The target was an AlpA family transcriptional regulator from Camelimonas.

Target sequence: MNHYEKIPQTKSERDVSAPACGAYAVRLPEAMRRTGLGRSTLYRAIAAGSLRSIKVGKCRLFRITDIEAFLEGSANG

Starting nanobody, numbered sequentially along the chain: QVQLVETGGGLVQPGGSLRLSCAASGFDFRYYLMGWARQVPGKGLEWVSYIDPLNETDYQDSVKGRFTISRDNAKSTVYLQMNSLKPEDTAVYYCATSDDGYYDYYAFDSWGQGTQVTVSS

Here is the predicted structure of the unmutated complex.
């Protein structure tokens, strides 16, 4: 058992890529930066099912394609 | 000023139960990951459990099935129900929070003062 664990800084841990070439996933602070939306808004969107997220290990991540789909869906209503 | 205040520690016999509470203030509790870590005597800090704003949880392997983390957003309080306690669970337990979704103790941004749990015959 590791009593102290450093946060991984590499993309070699479980790959969460989408089928599109070059697709990436980001953590919450970057999702906030890319969308211009606040923490509460993003969590409410996840809870409502309009923004998808994934768990990889101990991290919640957002695929860029899911962020884009969320923003497109919000524009259409 | 982020404040986290743990209560509920104490002396308990092996096989017993305790419920720890952590009252939080100074941030919007509803939208932050909360967790518990413990300082075991003679060893370093180790992560115990987390709960995120969606009520998704995880546990260190050694406590799975015995410990349950929960949160009450109305009271800005996170709980750790500890059942089937063992002498190796003896530690100072800390409540903590993280702003980016990591939950080992190195990623936590703010910590409480800790509460002692002693499991002894």
């Amino acid at each position: 058992m590791n009593h102290y664990e450093k946060i991984p800084q590499t993309k070699s841990e479980r790959d969460v890529s989408a089928p599109a070439c070059g697709a990436y996933a980001v953590r919450l602070p970057e999702a906030m930066r890319r969308t211009g939306l606040g923490r509460s808004t993003l969590y409410r969107a996840i809870a409502a099912g309009s923004l998808r997220s994934i768990k990889v290990g101990k991290c919640r991540l957002f695929r860029i394609t899911d962020i884009e789909a969320f923003l497109e869906g919000s524009a259409n209503g | 000023q982020v404040q986290l205040v743990e209560t509920g520690g104490g002396l308990v016999q092996p096989g017993g139960s305790l419920r720890l509470s952590c009252a939080a203030s100074g941030f919007d509790f509803r939208y932050y990951l909360m967790g518990w870590a413990r300082q075991v005597p003679g060893k370093g800090l180790e992560w115990v459990s987390y709960i995120d704003p969606l009520n998704e949880t995880d546990y260190q392997d050694s406590v799975k099935g015995r410990f349950t983390i929960s949160r009450d957003n109305a009271k800005s309080t996170v709980y750790l129900q500890m059942n089937s306690l063992k002498p190796e669970d003896t530690a100072v337990y800390y409540c903590a929070t993280s702003d980016d979704g990591y939950y080992d103790y190195y990623a936590f941004d703010s910590w409480g003062q800790g509460t002692q749990v002693t499991v002894s015959s």

All structures and changes in binding described here came from prediction, and none from measurement.

## Step 1: L54N+D100L

L54N+D100L in the binder was expected to weaken the complex greatly. In CDR2, L54 had rested against the target's helical residues Y43, I46 and A47, while D100 in CDR3 had formed a salt bridge with target R27 and touched P29. The variant could not be placed reliably on the target. Losing either the hydrophobic contact or the charge pair could have been responsible.

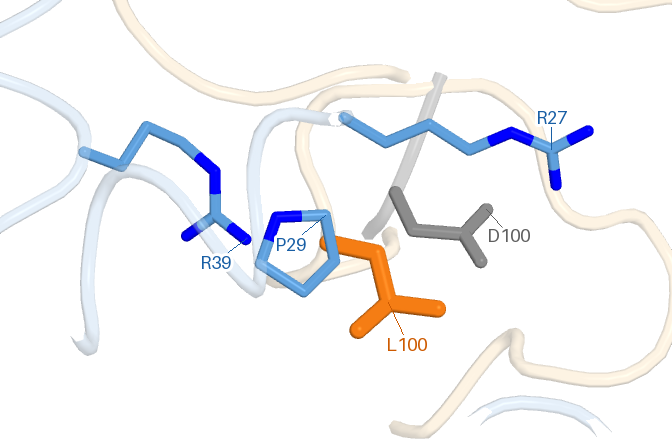
D100L near target R27, P29 and R39, with the old side chain in gray, the new one in orange and target residues in blue. Throughout, dashed lines are the polar contacts of just the one model drawn; only those that persist from model to model count as bonds in the text.

## Step 2: Y103M+Y105E

Y103M+Y105E made the nanobody bind about as well as before in the prediction. In CDR3, Y103 had lain against target K58, which methionine only grazed as the binder shifted. Position 105 made no consistent contact in either form. The aromatic ring at 103 thus seemed dispensable here, but the parent sequence was retained.

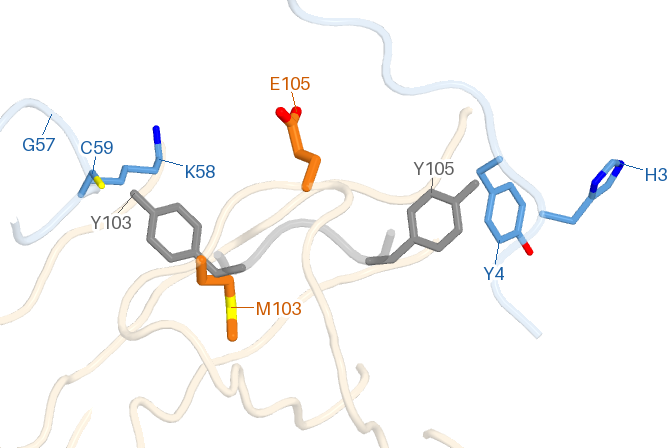
Y103M+Y105E with target H3, Y4, G57, K58 and C59.

## Step 3: Y31H+P53D

According to the model, Y31H+P53D probably lowered affinity sharply. Y31 in CDR1 had contacted target R39, S40 and Y43, with a backbone hydrogen bond to R39, and P53 in CDR2 had also met Y43. No dependable binding mode emerged for the variant, perhaps because more polar side chains suited the surface around this target tyrosine poorly.

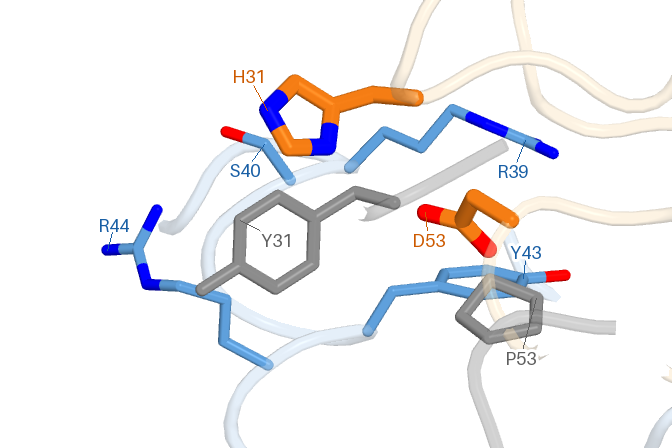
Y31H+P53D beside target R39, S40, Y43 and R44.

## Step 4: P53H+Y102I

P53H+Y102I appeared detrimental to predicted binding. It replaced both the proline next to target Y43 and a CDR3 tyrosine that had leaned on target R27 and C59. The new contacts were uncertain, but loss of proline's backbone constraint or of tyrosine's broad ring offered possible explanations.

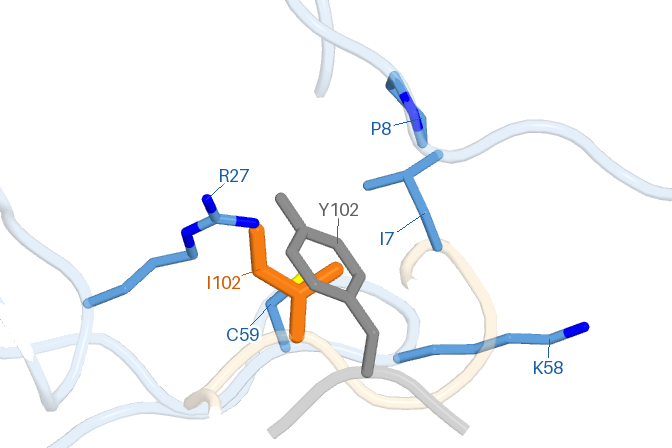
Y102I, overlaid on the parent's pose, near target R27, K58 and C59.

## Step 5: Y32R+L54I

The Y32R+L54I change seemed to hurt modelled binding. Binder Y32 had lain against target R39, so an arginine there may have introduced charge repulsion. Isoleucine kept position 54 hydrophobic, but branches closer to the backbone and may have fitted target Y43, I46 and A47 less well. Without a reliable structure, neither explanation could be checked.

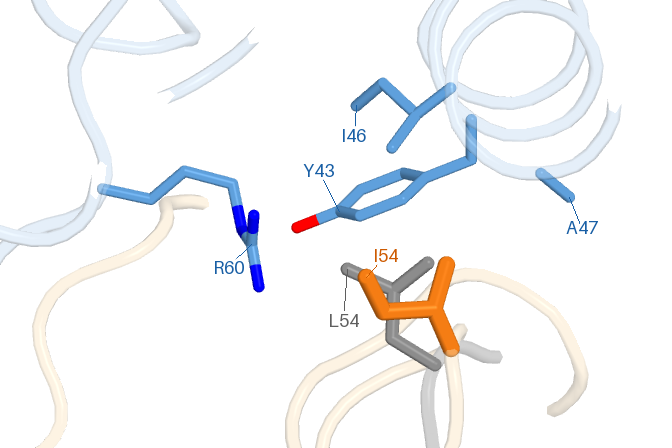
L54I with target Y43, I46, A47 and R60.

## Step 6: E56L+Y106F

Following E56L+Y106F, the nanobody was predicted to bind less tightly. Its E56 had formed salt bridges with target K55 and R60, whereas its Y106 had no stable contact. Although the variant's placement was unresolved, removing an acid from this basic patch was the more obvious liability.

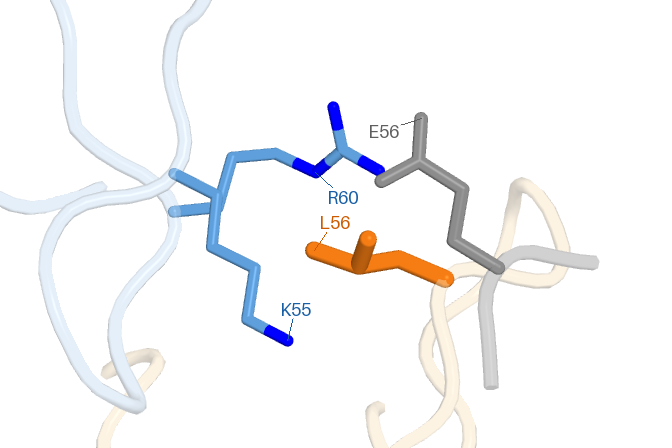
E56L beside target K55 and R60.

## Step 7: Y50L+Y106Q

Y50L+Y106Q was expected to leave the strength of the complex roughly unchanged. The binder shifted and lost the hydrogen bond from Y50 to target K55, while position 106 still lacked a regular partner. That bond therefore seemed to contribute little, and the mutations were not adopted.

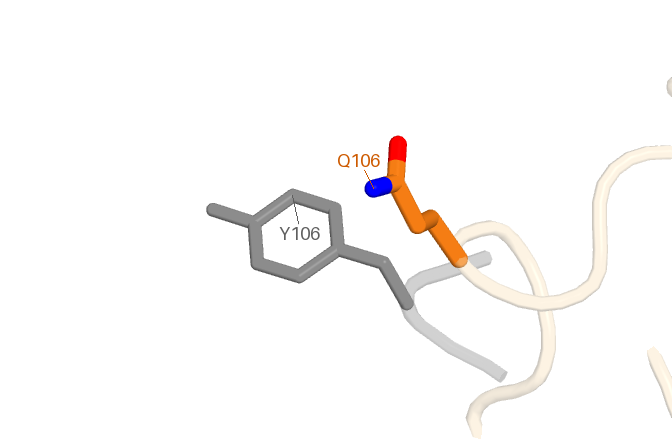
Y106Q, with the old binder overlaid on the new pose and no target residue near enough to draw.

## Step 8: P53E+L54F

P53E+L54F made the nanobody a poorer binder in the prediction. Both original residues had touched target Y43, with the leucine also reaching I46 and A47. A charged side chain beside a bulkier ring may have spoiled the fit to this helix, though the model did not settle on an arrangement.

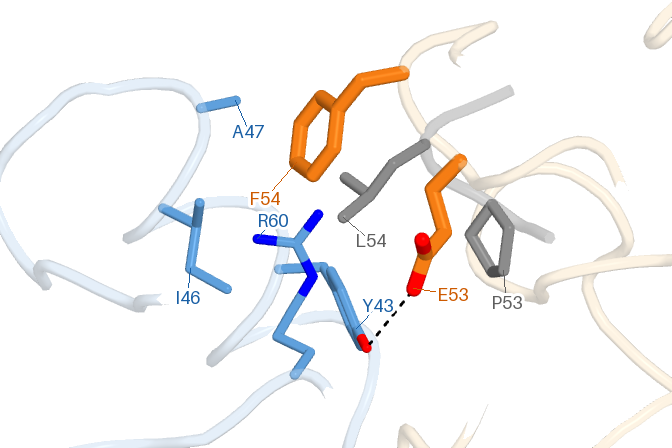
P53E+L54F near target Y43, I46, A47 and R60.

## Step 9: D52Y+D99L

In the model, D52Y+D99L probably caused a large drop in affinity. Binder D52 had paired with target R60, and binder D99 had made a backbone hydrogen bond to target R39. The variant had no well-defined position, plausibly because removing these acids reduced charge complementarity with an arginine-rich surface.

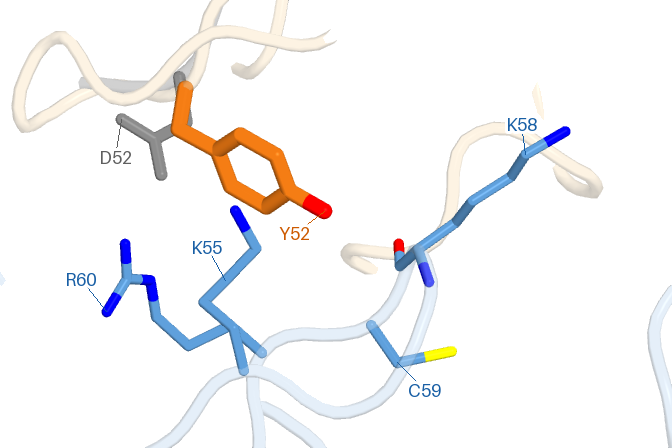
D52Y, overlaid on the parent's pose, with target K55, K58, C59 and R60.

## Step 10: P53M+G101D

P53M+G101D appeared unfavorable for computed binding. Methionine replaced the compact proline against target Y43, and aspartate replaced a CDR3 glycine that had only brushed target K58 and C59. The resulting complex was too uncertain to explain the loss, and the starting design remained the parent sequence.

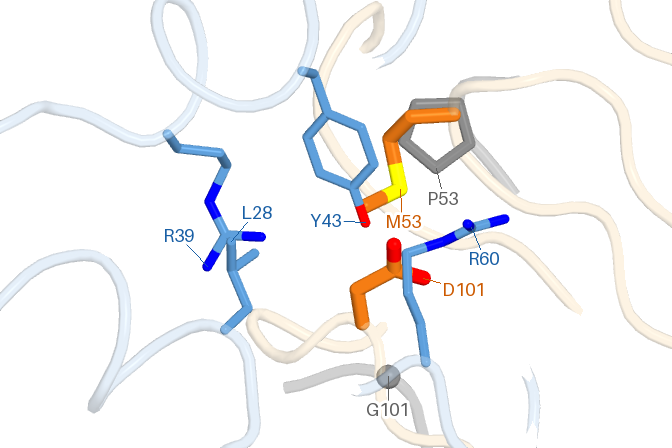
P53M+G101D, overlaid on the parent's pose, with target L28, R39, Y43 and R60.

## Step 11: G101D+Y105V

The G101D+Y105V change seemed to help predicted binding greatly, and the variant became the parent sequence. Where glycine had hardly engaged the target, D101 hydrogen-bonded to target Y43 and settled against target R60, forming both a salt bridge and a hydrogen bond between backbones. The binder shifted, and its D52 gained a salt bridge to target K55.

Like the tyrosine before it, V105 made no lasting contact. The contacts therefore pointed to D101, although its effect was not isolated. They also suggested that P53M had been the liability in step 10.

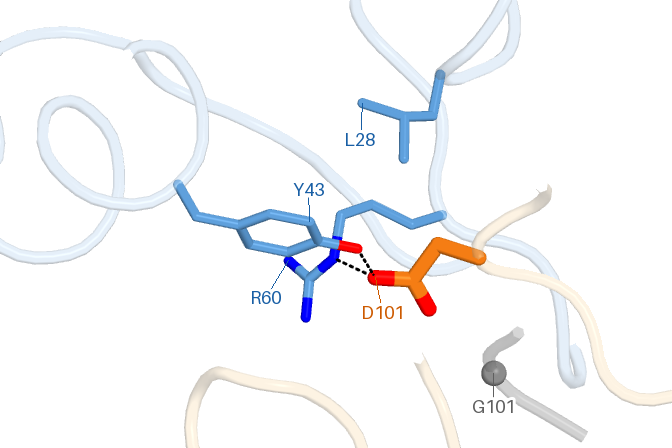
G101D with target L28, Y43 and R60.

## Step 12: L54F+D104Y

After L54F+D104Y, the nanobody was predicted to bind much less tightly. F54 kept leucine's partners and added target R60, while Y104 reached target I7 and K58 from a previously unengaged position. In the altered pose, binder D58 paired with target K58 and binder Y106 met target Y4. However, framework W47 left target K58, and binder E56 lost its salt bridge to target R60. The larger rings may have displaced the binder from a better fit, despite the added contacts.

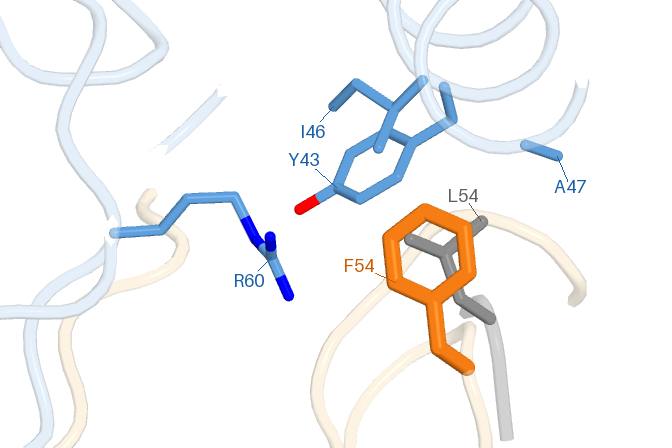
L54F beside target Y43, I46, A47 and R60.

## Step 13: Y102D+D104Y

Y102D+D104Y was expected to weaken the complex. Position 102 exchanged packing against target K58 and C59 for salt bridges with R14 and R27, and Y104 only skimmed target C59. The binder moved, bringing its Y106 and W111 onto target I7 and Y4, respectively. Meanwhile, D100 stopped packing against target R27, and D101 lost its packing and backbone hydrogen bond with target R60. The new charge pairs apparently did not compensate for this disturbance of CDR3.

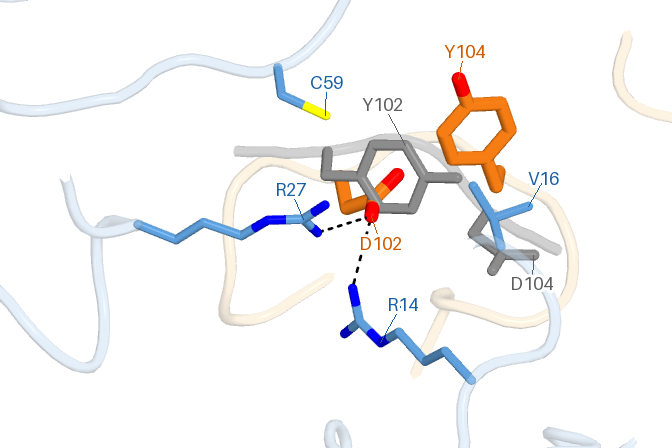
Y102D+D104Y, with the old binder overlaid on the new pose, near target R14, V16, R27 and C59.

## Step 14: P53L+A107D

P53L+A107D made modelled binding far worse. Binder P53 had contacted target Y43, A107 had no regular partner, and the variant could not be positioned with confidence. This fitted the earlier losses on replacing the proline, although a cost from the new charge at 107 could not be excluded.

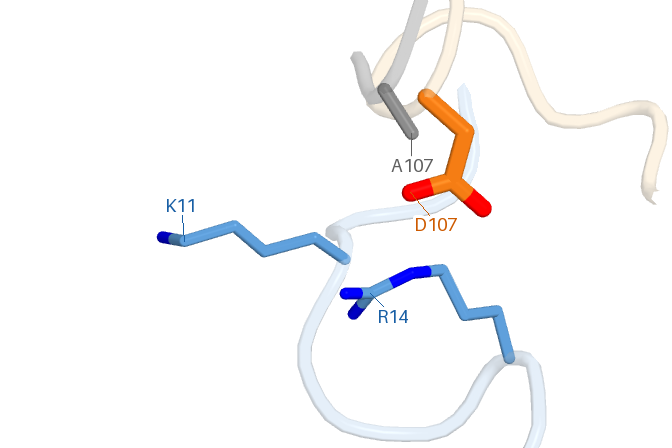
A107D, overlaid on the parent's pose, with target K11 and R14.

## Step 15: Y31L+A107G

According to the model, Y31L+A107G probably boosted affinity, and both mutations were carried forward. L31 preserved the backbone hydrogen bond to target R39 and the packing against R39 and S40, but no longer reached Y43. Position 107 remained without a stable contact, while a shift brought binder Y102 against target R27. The smaller residue at 31 or a more flexible CDR3 may have eased the fit, but the contacts did not distinguish these possibilities.

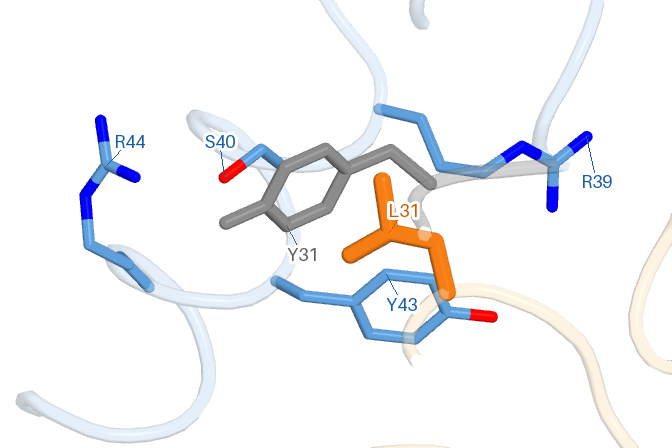
Y31L with target R39, S40, Y43 and R44.

## Step 16: E56D+Y106D

E56D+Y106D appeared beneficial to predicted binding and entered the parent sequence. The shorter acid at 56 kept the salt bridge to target K55 but gave up the one to R60, and position 106 had no persistent contact before or after. These contacts did not explain the gain, although extra negative charge may have suited the basic target surface.

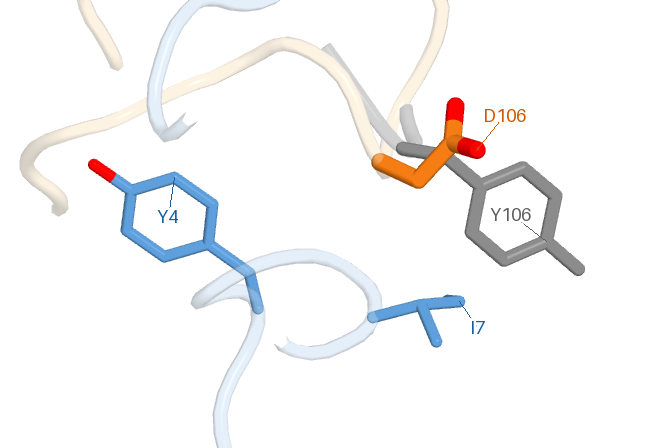
Y106D near target Y4 and I7.

## Step 17: Y32W+D101L

The Y32W+D101L change seemed to hurt predicted binding severely and was not kept. W32 lost the tyrosine's contact with target R39. L101 lay against target L28, Y43 and R60 and retained the backbone bond to R60, but could form neither aspartate's salt bridge nor its hydrogen bond to Y43. As the binder shifted, L31 met target Y43 and transferred its backbone hydrogen bond there from R39, while binder D99 gained a salt bridge to R39. Hydrophobic packing seemed a poor substitute for the polar bonds at 101, though Y32W may have shared the cost.

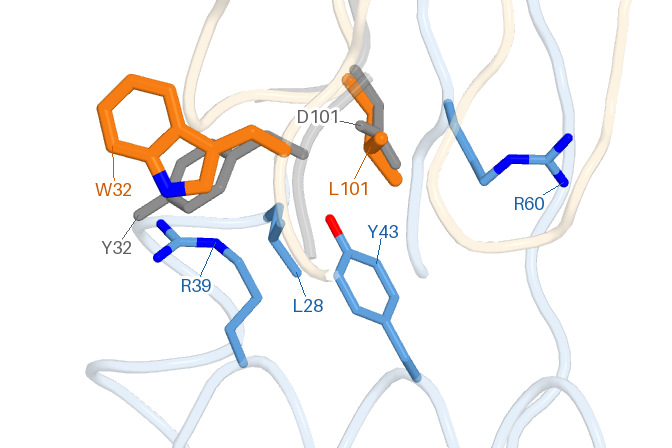
Y32W+D101L with target L28, R39, Y43 and R60.

## The resulting interface

The best design was that of step 16, which carried Y31L+E56D+G101D+Y105V+Y106D+A107G. It had a confidently modelled interface and was predicted to bind far better than the starting nanobody.

Final sequence: QVQLVETGGGLVQPGGSLRLSCAASGFDFRLYLMGWARQVPGKGLEWVSYIDPLNDTDYQDSVKGRFTISRDNAKSTVYLQMNSLKPEDTAVYYCATSDDDYYDVDGFDSWGQGTQVTVSS

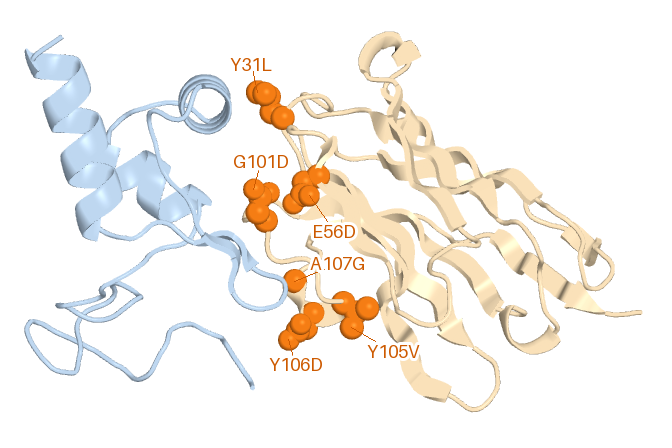
The final complex, with the target in pale blue, the binder in pale orange and side chains that differ from the start as orange spheres.

The predictions favored acidic side chains placed against the target's basic residues: binder D52 and D101 at target R60, D56 at K55, and D100 at R27. D101, which also hydrogen-bonded to target Y43, accompanied the largest gain. On the target's helix they favored moderately sized nonpolar residues, with binder P53 and L54 at target Y43 and binder L31 at target R39 and S40. Binder Y32 and a backbone bond from D99 also engaged R39. Elsewhere, binder Y102 covered target R27 and C59, and binder W47, Y103 and D104 adjoined target K58.

Because mutations came in pairs, these preferences remained inferences. Binder positions 50, 103, 105 and 106 appeared tolerant of some substitution. The predictions disfavored variants that replaced P53, L54, Y32 or Y102, put tyrosine at 104, or exchanged the interface acids for hydrophobic residues. Added contacts or negative charge were not sufficient in themselves, and the favored designs paired their acids with the target while preserving the close fit of CDR2 against its helix.